The target is a nucleotidyltransferase domain-containing protein from Desulfovibrionales. Its site combines a helical face bearing aromatic, aliphatic and basic side chains with neighbouring strands and loops.

Target sequence: MDTQEALALARDYVYRVKQILDYDSAYLFGSYAAGHQDQYSDVDIGIIVSETDENYLNLMKNLYRIRRELDVRIEPHLYIQGHDPLDFAEYVVKSGIRL

Starting 94-residue minibinder: QRERRRPRFWKERQKLKELEEEVEKVDPGGEPIRRFRKILRDHFKEMKKEVKKLMRPIRRRDNRDEDQKEARQDARDLVEFLIRMVRRLLRHRQ

Modelled complex:
């Protein structure tokens, strides 16, 4: 799978995510965004949401359910503003391709 | 001697135990690494507690086979997510 195919898959994924989660922005990042992927690479998708009352792991459970229905090569990453003490969202925004 | 009579989620429990050992082995190095290790350790403990709640509360409230299968898969997915997340954090700290 090349980067264009990964982008198409990632856009389908985040469209489905949008139906259950009102995220602020989403990015394809990692090896597919950098162009050095192989056949074992995950499709890393970063999803950034504002601060929320919802349980983080419950949100991740739902993201994994959509993943199971679409493509298990997808690796979703959820970043909640105010709960990102290592600033991982900053890396994703700087290095990723916005979906 | 295979895993024929193992507790529920025994593989996930083993993976979590191995992951805990990896987190504990983070070399303290200099001051930035010590601060990172503390943050990682605290974050892992909190996430492990939440994942364990999923493995325990998956006791039957509704008895449907499909719901029980879905709940088991959700717990397995979240354990794998936790493992992948922590290992990525360990790699990205150079």
């Amino acid at each position: 799978m090349d980067t264009q195919e990964a982008l198409a898959l990632a856009r389908d994924y985040v469209y489905r995510v949008k139906q259950i989660l009102d995220y602020d922005s989403a990015y394809l990042f990692g090896s597919y965004a950098a162009g050095h992927q192989d056949q074992y690479s995950d499709v890393d998708i970063g999803i950034i949401v504002s601060e929320t009352d919802e349980n983080y792991l419950n949100l991740m459970k739902n993201l994994y359910r959509i993943r199971r229905e679409l493509d298990v090569r997808i690796e979703p990453h959820l970043y909640i503003q105010g709960h990102d003490p290592l600033d991982f969202a900053e890396y994703v925004v700087k290095s990723g391709i916005r979906l | 001697q295979r895993e024929r009579r193992r507790p529920r989620f025994w593989k996930e429990r083993q993976k979590l135990k191995e992951l805990e050992e990896e987190v504990e082995k983070v070399d303290p190095g200099g001051e930035p690494i010590r601060r990172f290790r503390k943050i990682l350790r605290d974050h892992f403990k909190e996430m492990k507690k939440e994942v364990k709640k999923l493995m325990r509360p998956i006791r039957r409230r509704d008895n449907r086979d499909e719901d029980q299968k879905e709940a088991r898969q959700d717990a397995r997915d979240l354990v794998e997510f936790l493992i992948r997340m922590v290992r990525r954090l360990l790699r990205h700290r150079q």

Binder helix 3 supplied most of the starting interface: Glu70, Asp74 and Asp77 paired with target arginines, while Leu78 and Phe81 lay against target Met60. Helix 2 reached target Leu57 and Leu86. All structures here were predicted, and every binding outcome was computed from them, not measured. Each round mutated the running best, and only improvements were carried forward.

## Round 1: E70S/D77P

Consider E70S/D77P, which greatly worsened predicted binding. Binder Glu70 and Asp77 had formed salt bridges at target Arg65 and Arg68, but the variant could not be placed reliably. Lost charge, a proline disrupting helix 3, or both could be responsible.

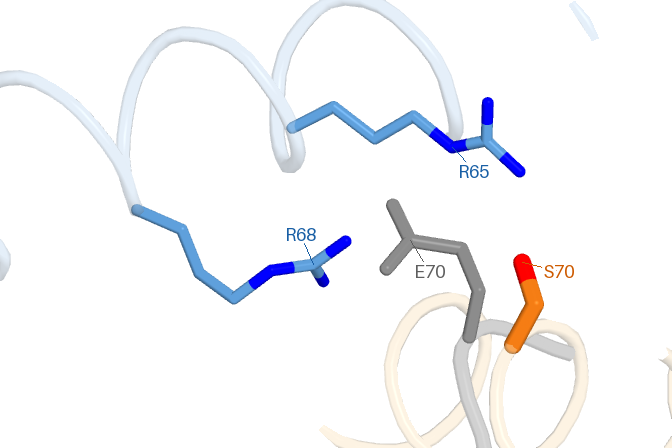
E70S overlaid on the earlier pose, with the old side chain gray, the new one orange, and target Arg65 and Arg68 blue. Each close-up shows one of several predicted models, with close polar atoms joined by dashes; the text counts only contacts that most of the models share.

## Round 2: F81H

The predicted affinity of the F81H variant, set against the running best, came out about even. Binder Phe81 had nestled against target Tyr56, Met60 and Tyr64. Histidine hydrogen-bonded to both tyrosines but lost the Tyr56 packing, perhaps an equal trade.

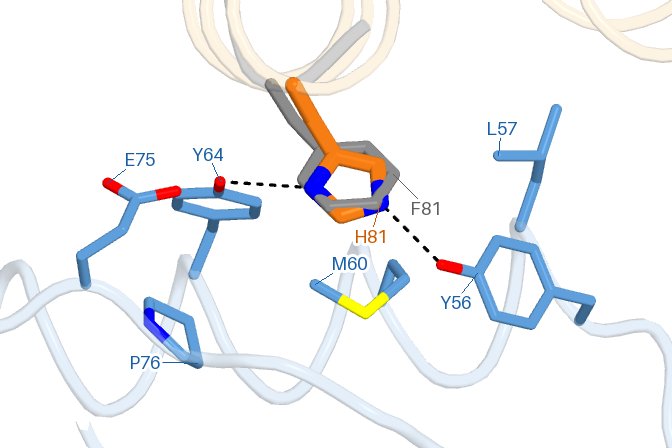
F81H among target Tyr56, Met60 and Tyr64.

## Round 3: E50K/E70R

For the E50K/E70R variant, modelled binding deteriorated. Binder residue 50 still touched target Leu57, but Arg70 put a positive charge beside target Arg65, replacing an attraction. Binder Asp74 also lost its salt bridges, suggesting that repulsion disturbed the charged patch.

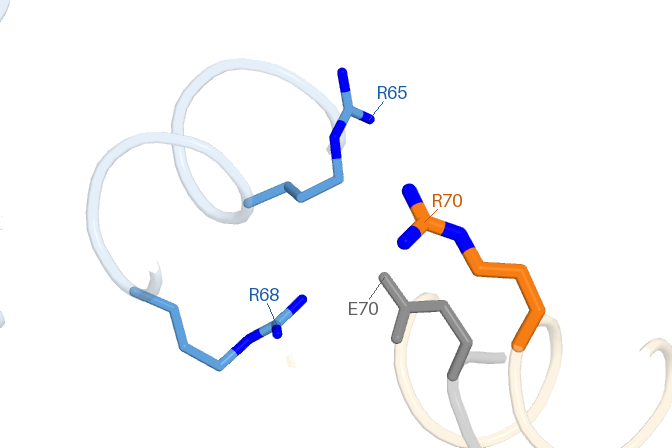
E70R beside target Arg65 and Arg68.

## Round 4: E70Q/R84A

Consider E70Q/R84A, which left predicted binding much the same. The mutated residues lost their salt bridges to target Arg65, Arg68 and Glu75, and the binder repositioned. Removing binder Arg84 from beside the like-charged target Arg67 may have compensated.

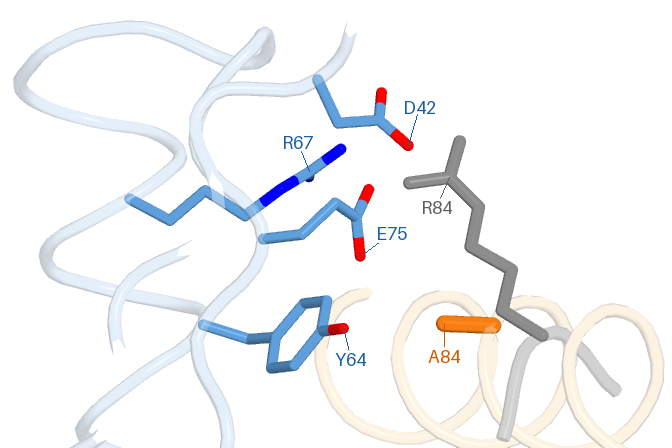
R84A near target Tyr64, Arg67 and Glu75.

## Round 5: V51I/E70Q

The computed affinity of V51I/E70Q came out roughly level with the running best. Binder residue 51 lost a marginal contact with target Leu57, and Gln70 only grazed target Arg65 and Arg68. A neutral residue at binder position 70 again seemed tolerable.

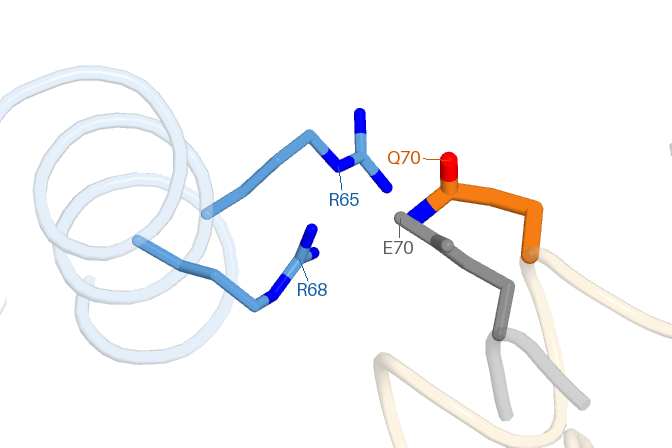
E70Q beside target Arg65 and Arg68.

## Round 6: R2L/L82M

For the R2L/L82M variant, predicted binding improved, and it became the running best. Neither position held a lasting target contact before or after, so direct contacts do not explain the gain. The binder settled differently, bringing its Arg35 onto target Pro85 and its Phe36 onto target Pro85 and Phe88, while its Glu50 and Leu89 lost their packing.

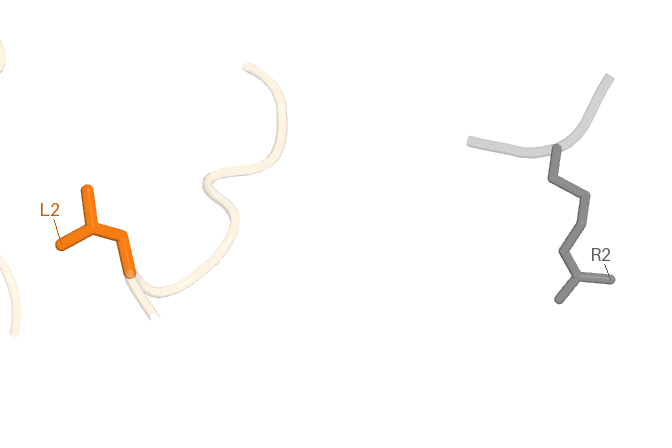
R2L, with the old binder overlaid on the new pose and no target residue nearby.

## Round 7: E70R

Consider E70R alone, which sharply worsened modelled binding. The salt bridge to target Arg65 vanished, and the binder shifted, losing Phe36's packing against target Pro85 and Leu86. Since glutamine had been tolerated here, the added positive charge probably mattered more than the missing acid.

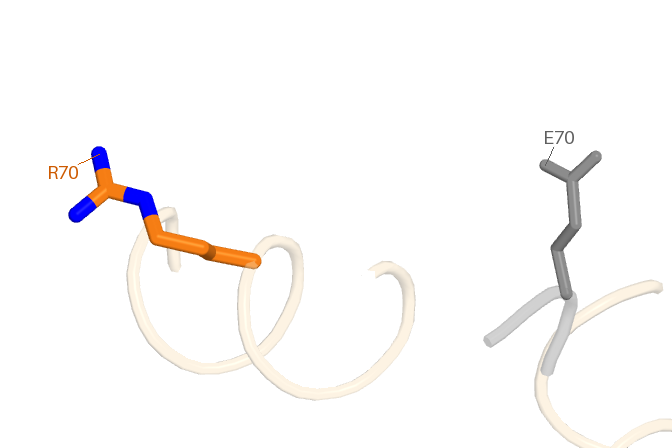
E70R, with the old binder overlaid on the new pose and no target residue close enough to draw.

## Round 8: I33A/R88L

The expected affinity of I33A/R88L fell behind the running best. Binder Ala33 lost a faint contact with target Leu86. Binder Leu88 still met target Phe88 but could not reproduce arginine's hydrogen bond to target His77. Packing on target Pro85 also receded, and either mutation could have contributed.

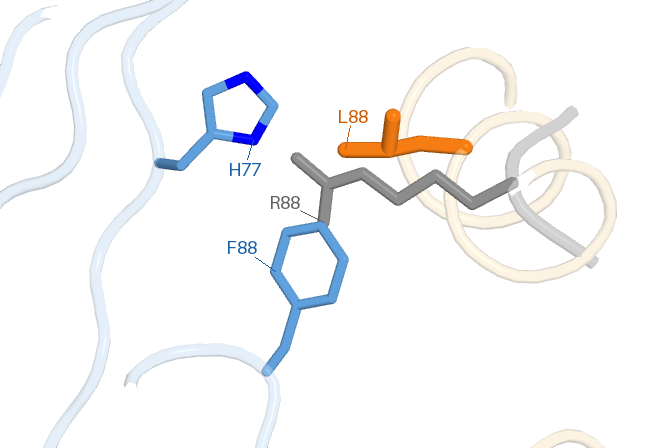
R88L near target His77 and Phe88, with the old binder overlaid on the new pose.

## Round 9: F81H

For F81H, now added to R2L/L82M, predicted binding improved, and the mutation was kept. Binder His81 gave up phenylalanine's contact with target Leu57 but retained packing on target Tyr56, Met60 and Tyr64 while hydrogen-bonding to both tyrosines. Binder Met85 also reached target Tyr56. Unlike in round 2, the altered pose apparently let the polar ring add hydrogen bonds without sacrificing that tyrosine's packing.

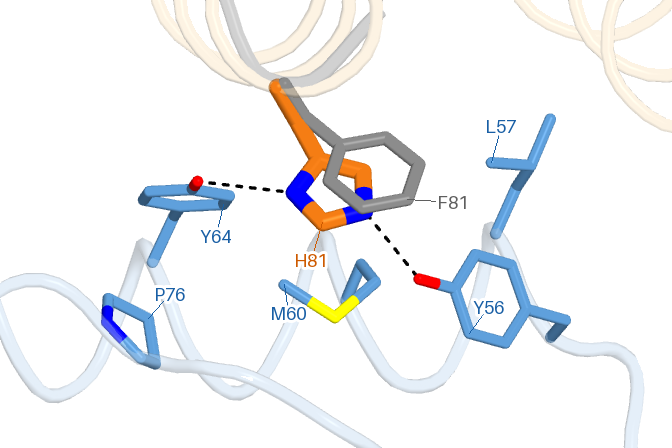
F81H among target Tyr56, Leu57, Met60 and Tyr64.

## Round 10: F36M/D77F

Consider F36M/D77F, which made predicted binding far worse and left no dependable model of the complex. Binder Phe36 had covered target Pro85, Leu86 and Phe88, while binder Asp77 had paired with target Arg67 and Arg68. Flexible methionine may cover that loop poorly, and phenylalanine cannot form salt bridges.

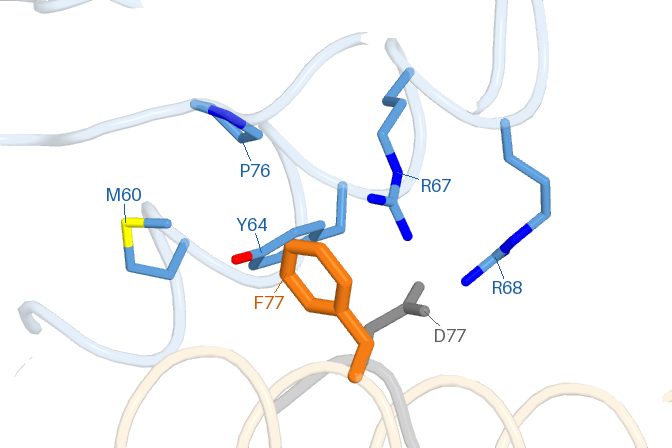
D77F overlaid on the earlier pose, near target Tyr64, Arg67 and Arg68.

## Round 11: M47L/R84I

The computed affinity of M47L/R84I came out ahead, making it the running best. Binder Leu47 touched target Leu57 more lightly than methionine had, and binder His43 gained contact there. Binder Ile84 kept packing on target Glu75 but gave up salt bridges to target Asp42 and Glu75. Those bridges appeared dispensable, though neither mutation can be credited alone.

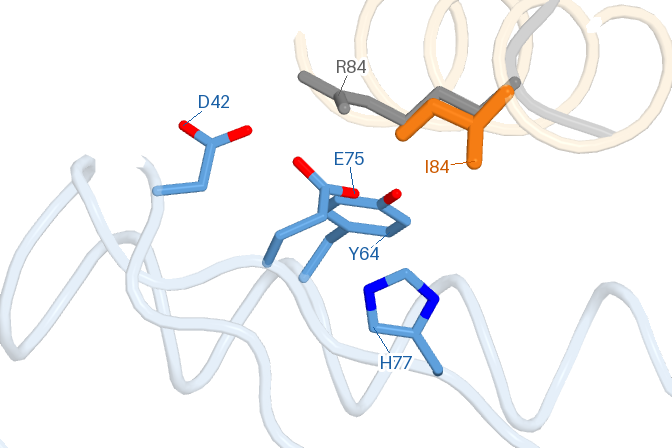
R84I near target Asp42, Tyr64 and Glu75.

## Round 12: M85L/R88H

For M85L/R88H, modelled binding persisted essentially unchanged. Binder Leu85 loosened the contact with target Tyr56, and binder His88 stayed against target Phe88 without arginine's hydrogen bonds to target His77 and Tyr79. The contacts do not explain why these losses were tolerated.

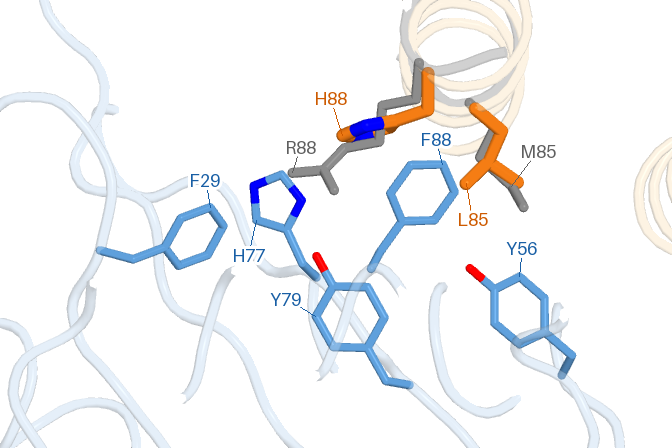
M85L and R88H near target Tyr56, His77, Tyr79 and Phe88.

## Round 13: I39L/L47M

Consider I39L/L47M, which worsened predicted binding. Binder Ile39 had rested on target Pro85, which leucine only skimmed. Binder Met47 regained target Leu57 as binder His43 lost it. Both swaps preserved hydrophobic character, so shape probably mattered.

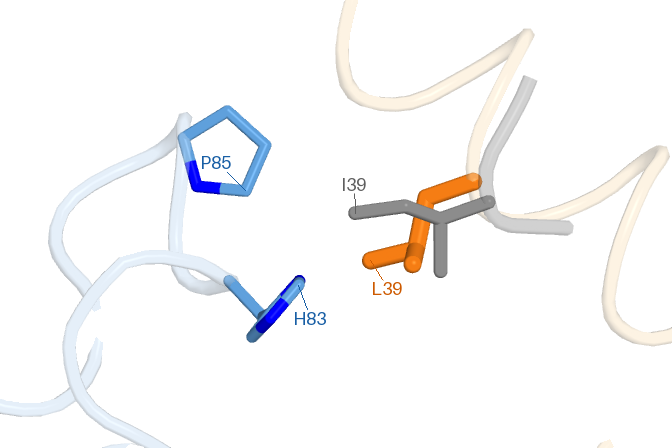
I39L beside target His83 and Pro85.

## Round 14: I83G

The predicted affinity of I83G came out about even with the running best. Neither residue engaged the target, which may explain the tolerance, although glycine generally destabilizes helices and binder His43 lost contact with target Leu57.

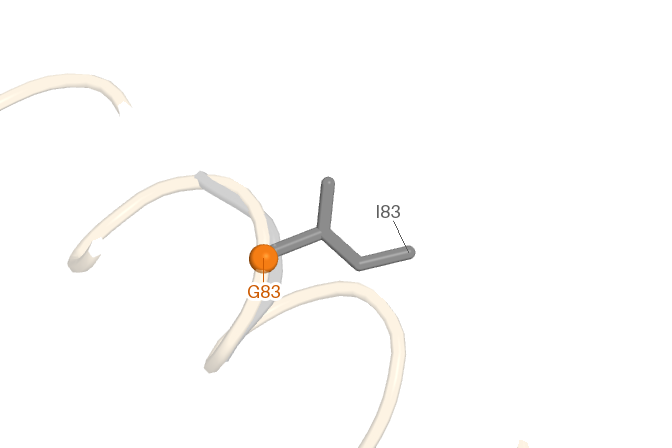
I83G, with no target residue nearby.

## Round 15: E46F/D74Q

For E46F/D74Q, computed binding deteriorated severely, and the binder's placement became uncertain. Binder Glu46 had hydrogen-bonded to target Asn55, and binder Asp74 had bridged target Arg65 and Arg68. Phenylalanine's side chain cannot supply that bond, and glutamine lacks the charge, so either loss could have mattered.

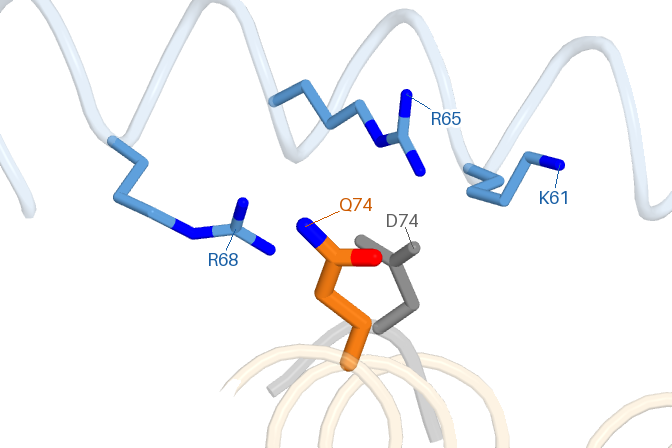
D74Q overlaid on the earlier pose, near target Lys61, Arg65 and Arg68.

## Round 16: R61A

Consider R61A, which left predicted binding largely alone. This binder loop position had no persistent target contact in either form. Binder Leu78 gained packing on target Leu57, without evident benefit.

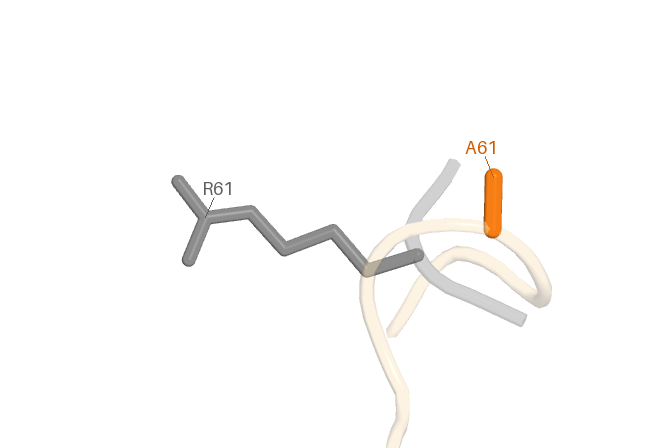
R61A, with no target residue close enough to draw.

## Round 17: I39Y/L78W

The expected affinity of I39Y/L78W came out far behind the running best, with no trustworthy bound arrangement. Binder Ile39 had fitted against target Pro85, and binder Leu78 against target Met60 and Lys61. The larger aromatic side chains may have overcrowded one or both spots.

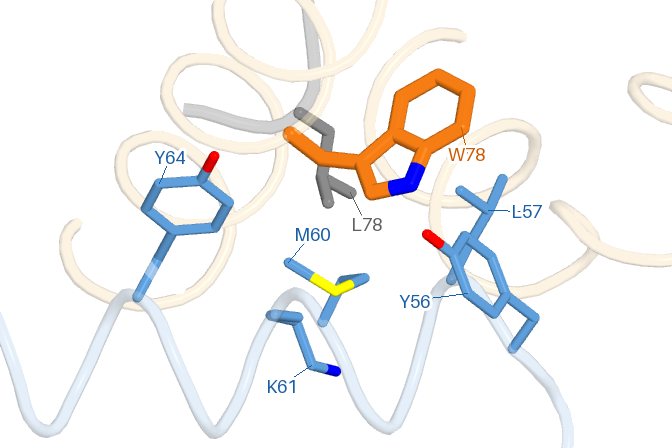
L78W overlaid on the earlier pose, near target Leu57, Met60 and Lys61.

## What this target wants

The overall best design came from round 11 and carried R2L/M47L/F81H/L82M/R84I. It had a confidently modelled interface and far better predicted binding than the start.

Final sequence: QLERRRPRFWKERQKLKELEEEVEKVDPGGEPIRRFRKILRDHFKELKKEVKKLMRPIRRRDNRDEDQKEARQDARDLVEHMIIMVRRLLRHRQ

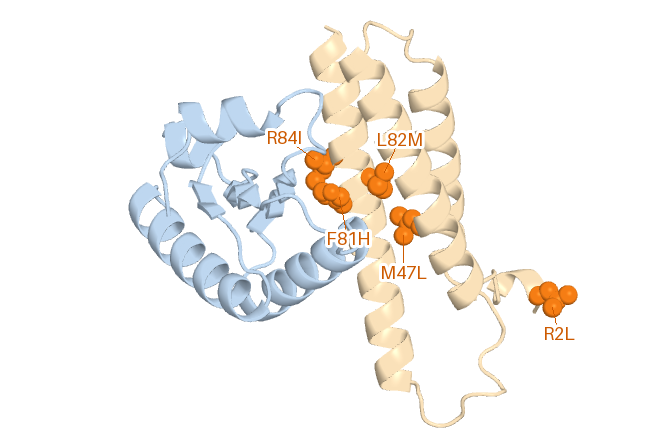
The final complex, with the target pale blue, the binder pale orange and mutated side chains as orange spheres.

On binder helix 3, the predictions favored acids at 74 and 77 facing the target's arginines, a leucine-sized side chain at 78, and histidine at 81 to engage target Tyr56 and Tyr64. Binder position 84 accepted isoleucine, and 88 accepted arginine or histidine against target Phe88. On helix 2, they favored Phe36 and Ile39 against the loop around target Pro85, and Glu46 beside target Asn55. Apart from His81, whose benefit depended on its background, these preferences rest on paired mutations.

The predictions argued most clearly against positive charge at binder position 70, where glutamate or glutamine served. They also suggested avoiding proline within helix 3, neutral replacements at 74 or 77, and bulky aromatics at 39 or 78.